Our target is 6,7-dimethyl-8-ribityllumazine synthase from Phocaeicola vulgatus, with this sequence: MATAYHNLSDYDFNSVPNAENMRFGIVVSEWNNNITGPLLEGAISTLKKHGAKDKNILVQTVPGSFELTFGSAQMIKSGKVDAVIAIGCVVRGDTPHFDYVCAGTTQGIAQLNAEGDIPVIYGLITTNTMQQAEDRAGGRLGNKGDECAITAIKMLDFKEKLQKTQIF

And here is the starting design, an 81-residue minibinder: GAEDLLERLARMSPAEQMRAFSEAADVYLEAVQRISEEEYAEIRSEFSRKLEERGVVYPDPLDEVLVFVIFFAEMIRAAEQ

The two are predicted to dock like this:
Amino acid sequence: MATAYHNLSDYDFNSVPNAENMRFGIVVSEWNNNITGPLLEGAISTLKKHGAKDKNILVQTVPGSFELTFGSAQMIKSGKVDAVIAIGCVVRGDTPHFDYVCAGTTQGIAQLNAEGDIPVIYGLITTNTMQQAEDRAGGRLGNKGDECAITAIKMLDFKEKLQKTQIF
Amino acid sequence: GAEDLLERLARMSPAEQMRAFSEAADVYLEAVQRISEEEYAEIRSEFSRKLEERGVVYPDPLDEVLVFVIFFAEMIRAAEQ
């Protein structure tokens, strides 16, 4: 994962599969909505740019980043989506529980992905300052939401191609 | 200690680092629910001191958290002996 070395919105448009028939769940944290709002807008706009239909993008809000795991699990269990994008933001100093929220969210999302059912794209912004978060939410370093949308499409394409391969 | 930990992590592949975090995270998440705020702060302070001594800075604070969780789990295991 090399996102730290590139603008988050910089990608090869032609490398991205058509998302016309893909269904997406987006779980977005209300906490730091000045950051998660632009991230959500970036994700939705990028999915649509690559063919995703409005009716196939389901958005669910959760209170904070710690609840992203449960929200993602509920999206998976719903049977209504093919991929989940989990969007959150935790800035050091926002909560005395910075380490706990980051660790719990990371472990929870990693476990959902290890189950191998539906890919859950990790869109948690973690920074030491609000400016660093703004830089990655449509500022000078691009939009993490764009990166997450592209990743979601590519992971679905990977899974679909693997499932279509005739083995017997 | 933390110095040994940082050297060990530097030699690990990303997959090995993620497995180390995953194992430590279970210990961390359980222990945080049962230890006092004072105990947590002491472990956090010790970790910060060791980073400062070595001049280690993590540009991405998620990386710092992942390493701290591994350090925390080691401290918890040592205290149980």
């Amino acid at each position: 994962m090399a996102t730290a070395y590139h603008n988050l919105s910089d990608y090869d448009f032609n490398s991205v599969p058509n998302a016309e028939n893909m269904r997406f769940g987006i779980v977005v944290s209300e906490w730091n909505n000045n950051i998660t709002g632009p991230l959500l807008e970036g994700a939705i706009s990028t999915l649509k740019k690559h063919g995703a239909k409005d009716k196939n993008i389901l958005v669910q809000t959760v209170p904070g980043s710690f609840e992203l795991t449960f929200g993602s699990a509920q999206m998976i269990k719903s049977g209504k989506v093919d991929a989940v994008i989990a969007i959150g933001c935790v800035v050091r100093g926002d909560t005395p529980h910075f380490d706990y929220v980051c660790a719990g969210t990371t472990q929870g999302i990693a476990q959902l992905n290890a189950e191998g059912d539906i890919p859950v794209i990790y869109g948690l912004i973690t920074t030491n300052t609000m400016q660093q978060a703004e830089d990655r939410a449509g500022g000078r370093l691009g939009n993490k939401g764009d990166e997450c949308a592209i990743t979601a499409i590519k992971m679905l394409d990977f899974k679909e191609k693997l499932q279509k391969t005739q083995i017997f | 200690g933390a110095e040994d930990l940082l050297e060990r992590l530097a030699r690990m592949s990303p997959a090995e680092q993620m497995r180390a975090f995953s194992e430590a995270a279970d210990v961390y998440l359980e222990a945080v629910q049962r230890i006092s705020e004072e105990e947590y702060a002491e472990i956090r302070s010790e970790f910060s001191r060791k980073l400062e001594e070595r001049g280690v800075v993590y540009p991405d604070p998620l990386d710092e958290v992942l390493v701290f969780v591994i350090f925390f789990a080691e401290m918890i295991r040592a205290a149980e002996q």

Let me walk you around the site. At its center lay a target helix running through Phe98, Asp99, Tyr100, Cys102, Ala103, Gly104, Thr106, Gln107 and Ala110. Beside it were Tyr122, Thr126 and Thr127 in strand structure, and Arg92 and Asn128 in loops. The binder faced this surface with its second, third and fourth helices.

Every structure and binding effect I describe was predicted by a model, and none was measured. Each round began from the best design so far, which I'll call the template.

We began with Ser22→Leu, in the binder's second helix, where serine hydrogen-bonded to the target's Gln107. Owing to this substitution, the complex was predicted to strengthen. Leucine gave up the hydrogen bonding but rested against Gln107 and reached the target's Ala110. Covering more of that helix with a nonpolar side chain probably outweighed the loss, and this variant became the template.

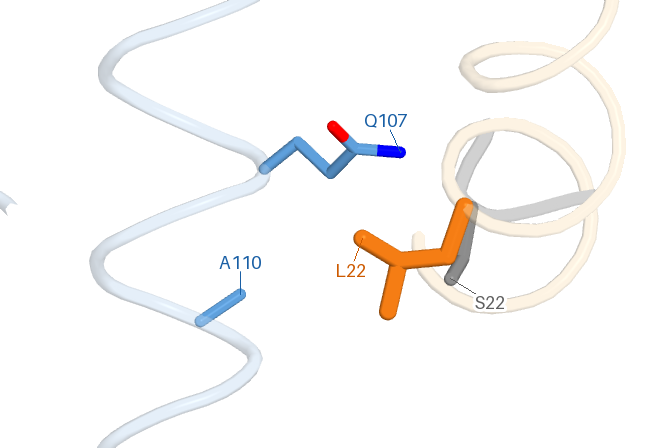
Ser22→Leu beside target Gln107 and Ala110, with the old side chain gray, the new one orange and the target's residues blue. Dashes in these pictures mark polar contacts in a single prediction; the description keeps to bonds found in a majority of the models.

Round two was Phe68→Arg, in the fourth helix, where the ring lay against the target's Asp99. The substitution weakened predicted binding, and the template stayed. Arginine formed a salt bridge with Asp99 but sat near the target's Arg92, while the binder's Arg44 lost its own bridge to Asp99. The likely lesson is that a new salt bridge can displace an existing one and crowd like charges together.

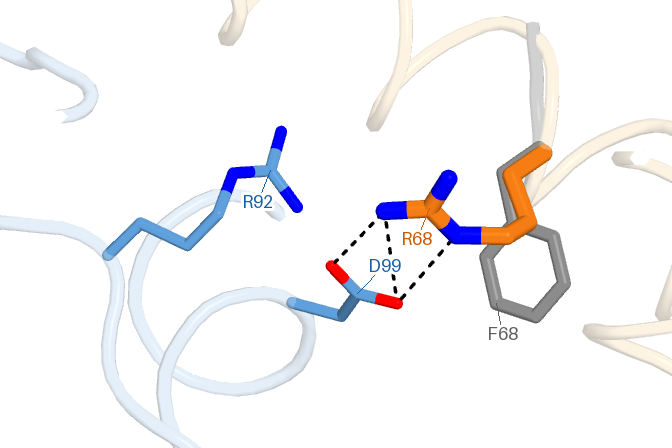
Phe68→Arg, with target Arg92 and Asp99.

Round three combined Leu62→Tyr + Val69→Met, both in the fourth helix. Leu62 leaned on the target's Tyr122, and Val69 just grazed its Ala103. The variant's predicted affinity decreased sharply. The model could not place the binder reliably, so there were no new contacts to read. Both replacements were larger and may not have fitted, though we cannot tell which mattered.

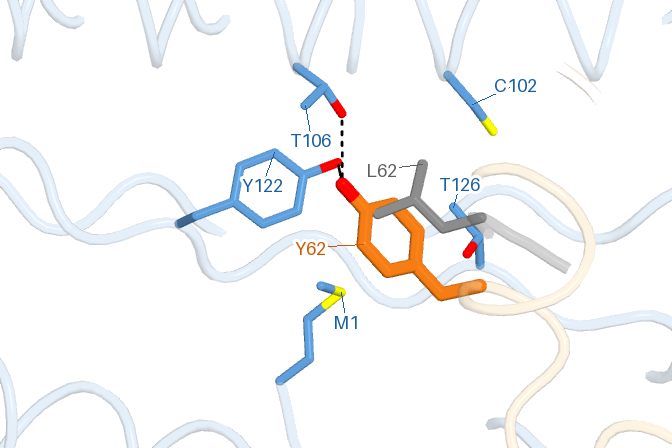
Leu62→Tyr, with target Met1, Cys102, Thr106, Tyr122 and Thr126.

Next came Ala25→Gln + Pro61→His. Ala25, in the second helix, touched the target's Gln107, while Pro61, in the fourth, nestled among its Phe98, Thr126, Thr127 and Asn128. By the model's reckoning, this variant was a far weaker binder than the template. No dependable bound arrangement emerged. Perhaps one or both of these compact residues occupied a space too tight for a bigger, polar group.

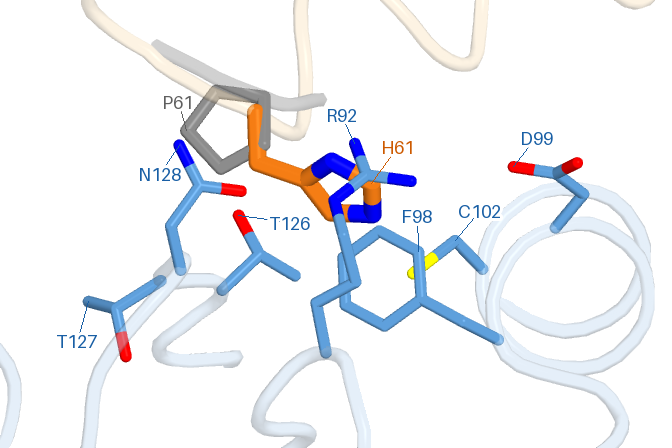
Pro61→His, overlaid on the template's pose, with target Arg92, Phe98, Asp99, Cys102, Thr126, Thr127 and Asn128.

Round five was Tyr28→Ser. This second-helix tyrosine lay against the target's Tyr100 and Ala103 and hydrogen-bonded to the backbone of Tyr100. Relative to the template, serine made the design a far poorer binder in the prediction. Its position on the target became uncertain. Serine also carries a hydroxyl, but presumably had neither the reach nor the broad surface of the ring.

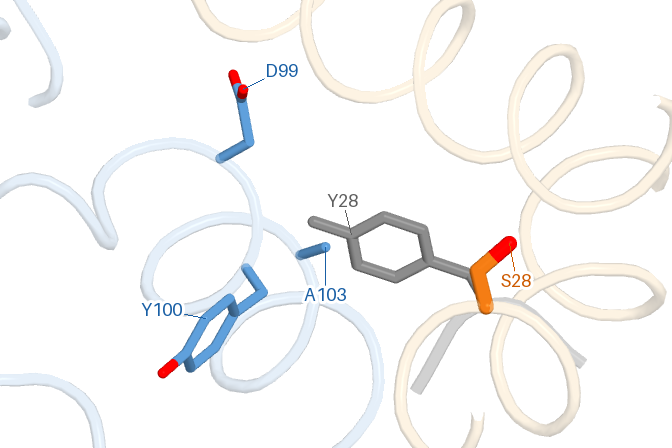
Tyr28→Ser, with target Asp99, Tyr100 and Ala103.

Round six paired Tyr28→Ile + Arg44→Glu. You have just met Tyr28; Arg44, in the third helix, formed a salt bridge with the target's Asp99, close to its Arg92. The computed verdict on the pair was strongly destabilizing for binding. With no trustworthy complex to inspect, I can offer two suspects: isoleucine could not supply tyrosine's hydrogen bond, and glutamate would have brought a negative charge toward Asp99.

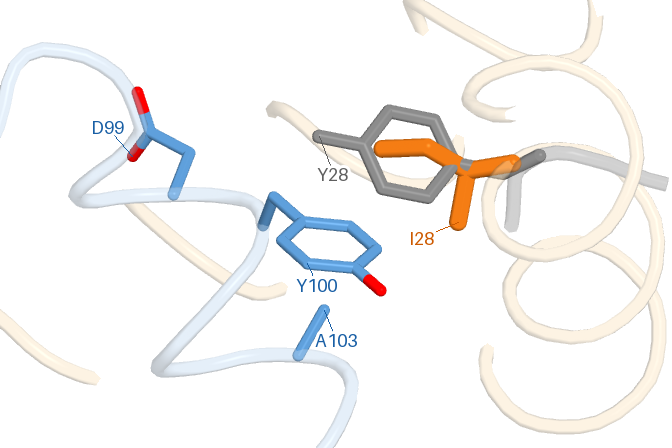
Tyr28→Ile, with target Asp99, Tyr100 and Ala103.

Round seven changed that partner of the target's Asp99 on its own, with Arg44→Phe. Owing to this substitution, the modelled complex weakened greatly. The binder found no convincing placement. Phenylalanine would have removed any repulsion from the target's Arg92 along with the salt bridge, which suggests that the bridge was worth more than the nearby like charge cost.

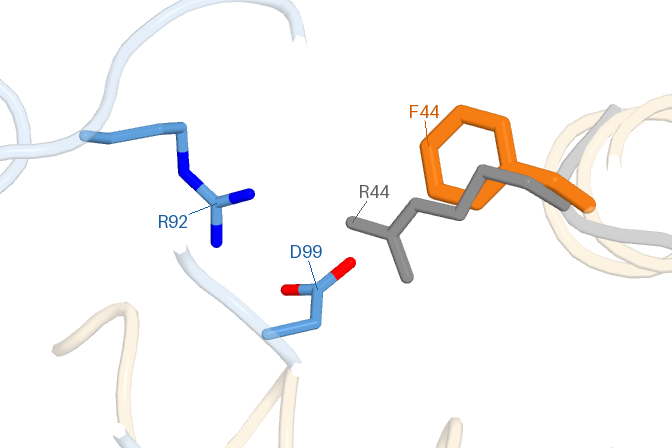
Arg44→Phe, with target Arg92 and Asp99.

Round eight brought Phe21→Asn + Leu62→Glu. Phe21, in the second helix, spanned the target's Ala103, Thr106 and Gln107, and Leu62 met its Tyr122. Together the substitutions severely weakened predicted binding. The bound geometry was again unresolved. Two nonpolar side chains had become polar ones, which are costly to bury, and either could have been responsible.

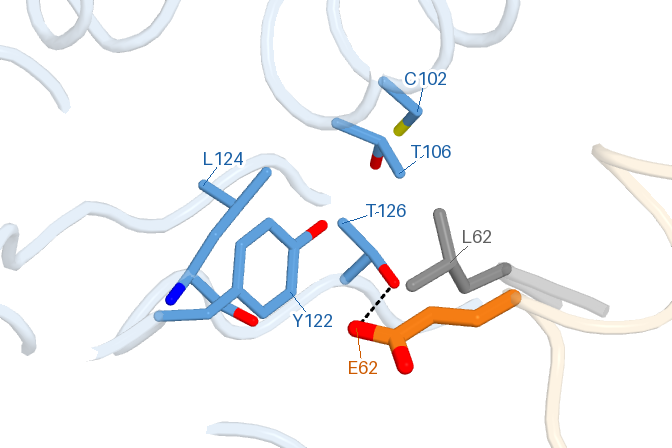
Leu62→Glu, with target Cys102, Thr106, Tyr122, Leu124 and Thr126.

In round nine, Tyr28→Arg replaced the ring that rested on the target's Tyr100 and Ala103. The variant's computed affinity decreased steeply, and the model settled on no reliable complex. So a long, charged side chain fared as poorly as short serine had. My inference is that this spot suited tyrosine's particular combination of flat ring and hydroxyl.

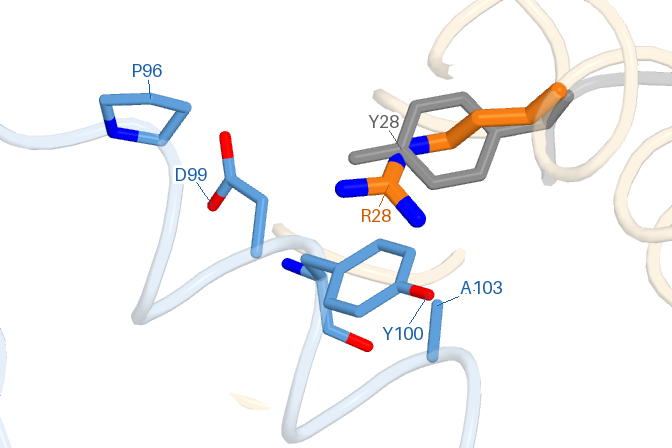
Tyr28→Arg, with target Pro96, Asp99, Tyr100 and Ala103.

Round ten was Gln33→Ile + Arg44→Asn. Gln33, in the second helix, only brushed the target's Tyr100, while Arg44 paired with its Asp99. By the model's reckoning, the variant was a much weaker binder than the template. Neither new residue kept a consistent contact with the target. Losing the salt bridge would fit all three replacements of Arg44, although the isoleucine may have contributed here.

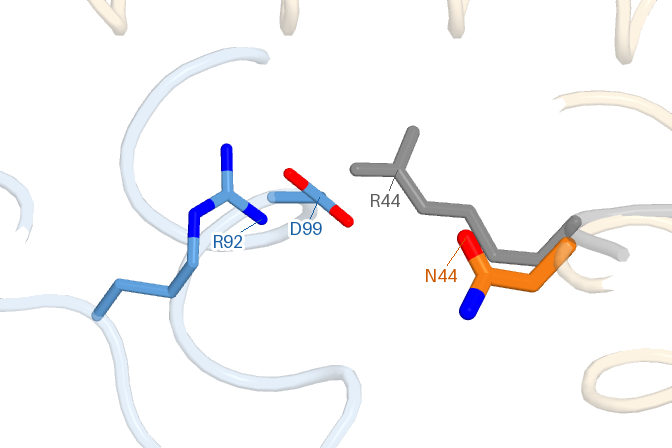
Arg44→Asn, with target Arg92 and Asp99.

Round eleven made two second-helix substitutions, Phe21→Gln + Leu29→Val. Phe21 covered the target's Ala103, Thr106 and Gln107, and Leu29 its Tyr100 and Gly104. Relative to the template, the pair made for a far poorer predicted binder. Glutamine had no lasting hold on the target, and valine kept Tyr100 but lost Gly104. The binder's Leu22 and Tyr28 also came away from Ala110 and Ala103, respectively. Thinner coverage of the target helix probably outweighed the contacts gained elsewhere.

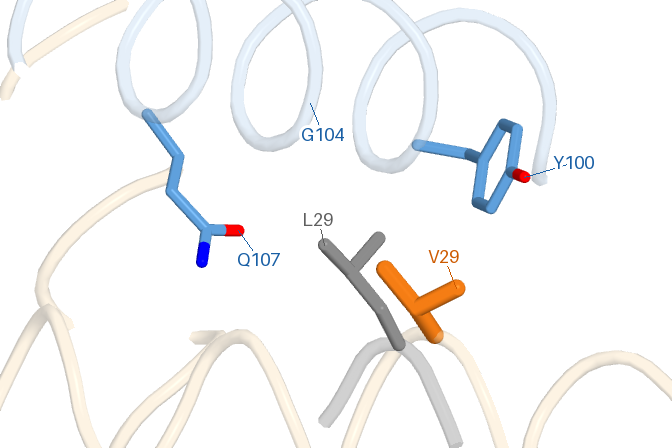
Leu29→Val, with target Tyr100, Gly104 and Gln107.

Round twelve moved to the third helix, with Tyr40→Asn + Glu52→Ala. Tyr40 hydrogen-bonded to the target's Asp99, whereas Glu52 had no regular partner on the target. The computed verdict was stabilizing for binding, and both substitutions joined Leu22 in the template. Neither new residue engaged the target steadily, although the binder's Tyr28 now lay against Asp99. The contacts did not really explain the gain, and neither substitution can take the credit alone.

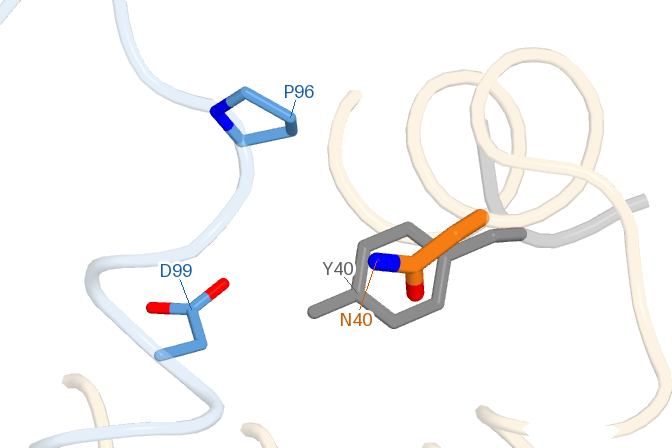
Tyr40→Asn, with target Pro96 and Asp99.

Round thirteen was Asn40→Tyr + Pro59→Glu, restoring the tyrosine and altering a binder loop. Neither outgoing residue had a persistent contact with the target. Owing to the pair, the predicted complex strengthened, and this variant became the template. Tyr40 hydrogen-bonded to the target's Asp99 and pressed against it, while Glu59 found no steady partner. The binder's Leu62 reached the target's Cys102, but Tyr28 lost its contact with Asp99 and its hydrogen bond to the Tyr100 backbone. Since position 40 had changed in both directions within improved variants, the accompanying substitutions may have mattered, perhaps through the binder's shape or charge.

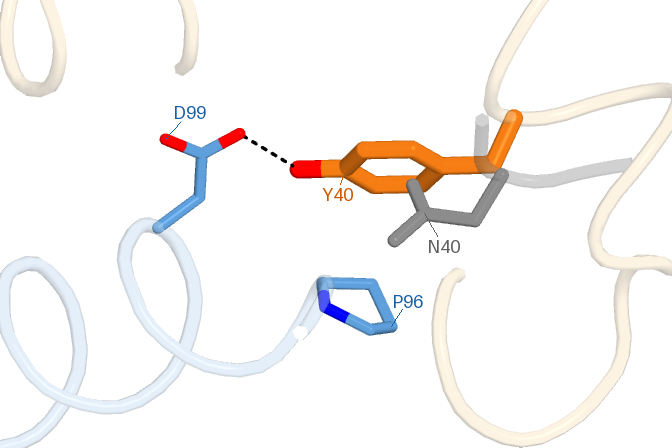
Asn40→Tyr, with target Pro96 and Asp99.

Round fourteen tried Ala41→Leu, at a third-helix position with no sustained target contact. The substitution left predicted binding essentially unchanged, so the template kept its alanine. Leucine did not engage the target either, and its extra bulk apparently went where it neither helped nor hindered.

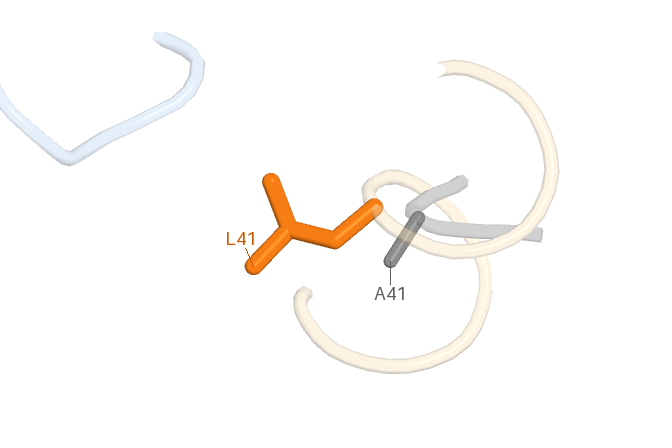
Ala41→Leu, with no target residue near enough to be drawn.

Round fifteen combined Phe21→Leu + Glu64→Asp. Phe21 still lay across the target's Ala103, Thr106 and Gln107, and Glu64, in the fourth helix, formed a salt bridge with its Arg92. The variant's predicted affinity decreased. Aspartate preserved the bridge, but leucine only skimmed Thr106, and the binder's Leu22 lost the target's Ala110, even as Tyr28 recovered its earlier contacts. The missing ring seems the likelier cause, though the shorter acid was not tested separately.

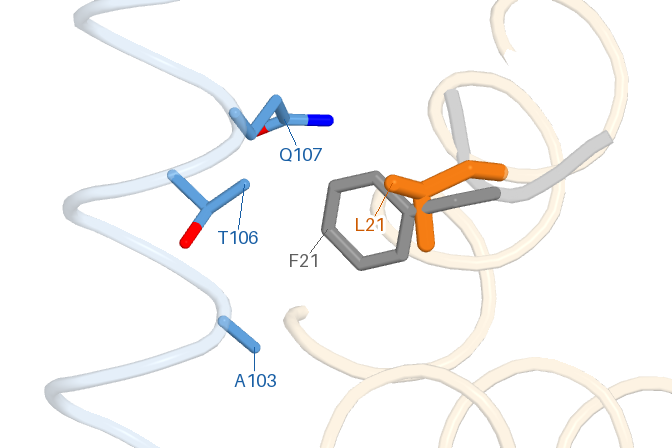
Phe21→Leu, with target Ala103, Thr106 and Gln107.

Round sixteen was Glu64→Gln + Leu66→Thr, both in the fourth helix. Glu64 paired with the target's Arg92, and Leu66 sat against its Thr106. By the model's reckoning, this variant bound far more weakly than the template. Glutamine hardly reached Arg92, threonine held no steady contact, and other losses included the hydrogen bond from the binder's Asp60 to the target's Thr126. Removing a charge pair and a nonpolar contact together may have loosened this whole side of the interface.

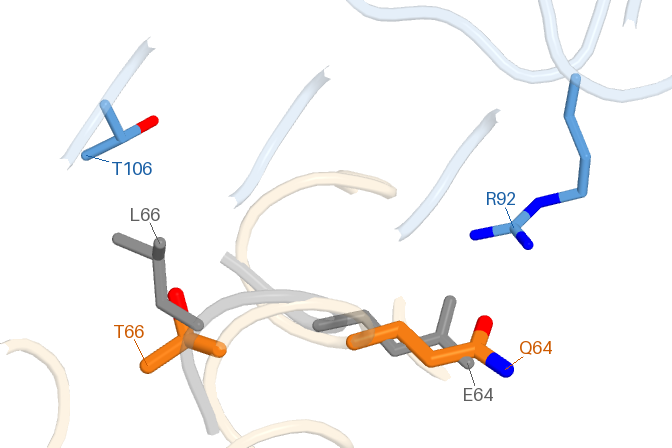
Glu64→Gln + Leu66→Thr, with target Arg92 and Thr106.

The best design overall was therefore the one from round thirteen. It differed from the start by Ser22→Leu + Glu52→Ala + Pro59→Glu, and was predicted to bind far better, with a confidently modelled interface.

Here is its sequence: GAEDLLERLARMSPAEQMRAFLEAADVYLEAVQRISEEEYAEIRSEFSRKLAERGVVYEDPLDEVLVFVIFFAEMIRAAEQ

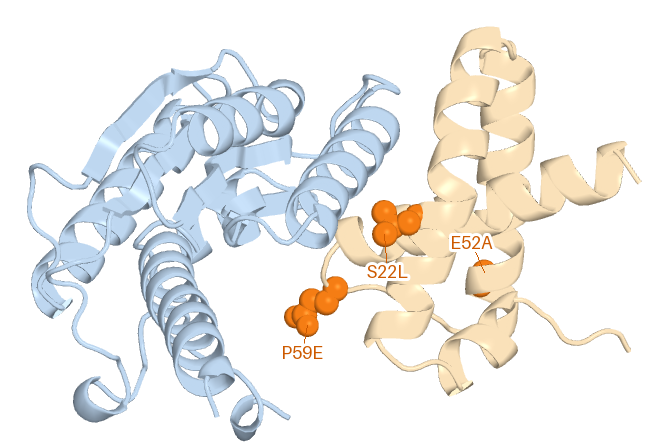
The whole final complex, with the target pale blue, the binder pale orange and the side chains that differ from the start as orange spheres.

So what did this target want from a binder? Along its helix, the predictions favored broad aromatic and nonpolar cover from the binder's Phe21, Leu22, Tyr28 and Leu29, with the clearest evidence at positions 22 and 28, which were changed singly. They also favored two complementary charges: Arg44 facing the target's Asp99, and an acid at binder position 64 facing its Arg92. The best design kept compact residues at 25 and 61 and leucines at 62 and 66, though these were tested only in pairs. It also carried Ala52 and Glu59, for which the contacts offered no clear role.

As for what to avoid, the predictions argued against trading the rings at 21 and 28 for smaller or more polar groups, putting bulky or polar residues into the fourth helix's nonpolar contacts, giving up either salt bridge, and adding a positive charge at binder position 68, beside the target's Arg92.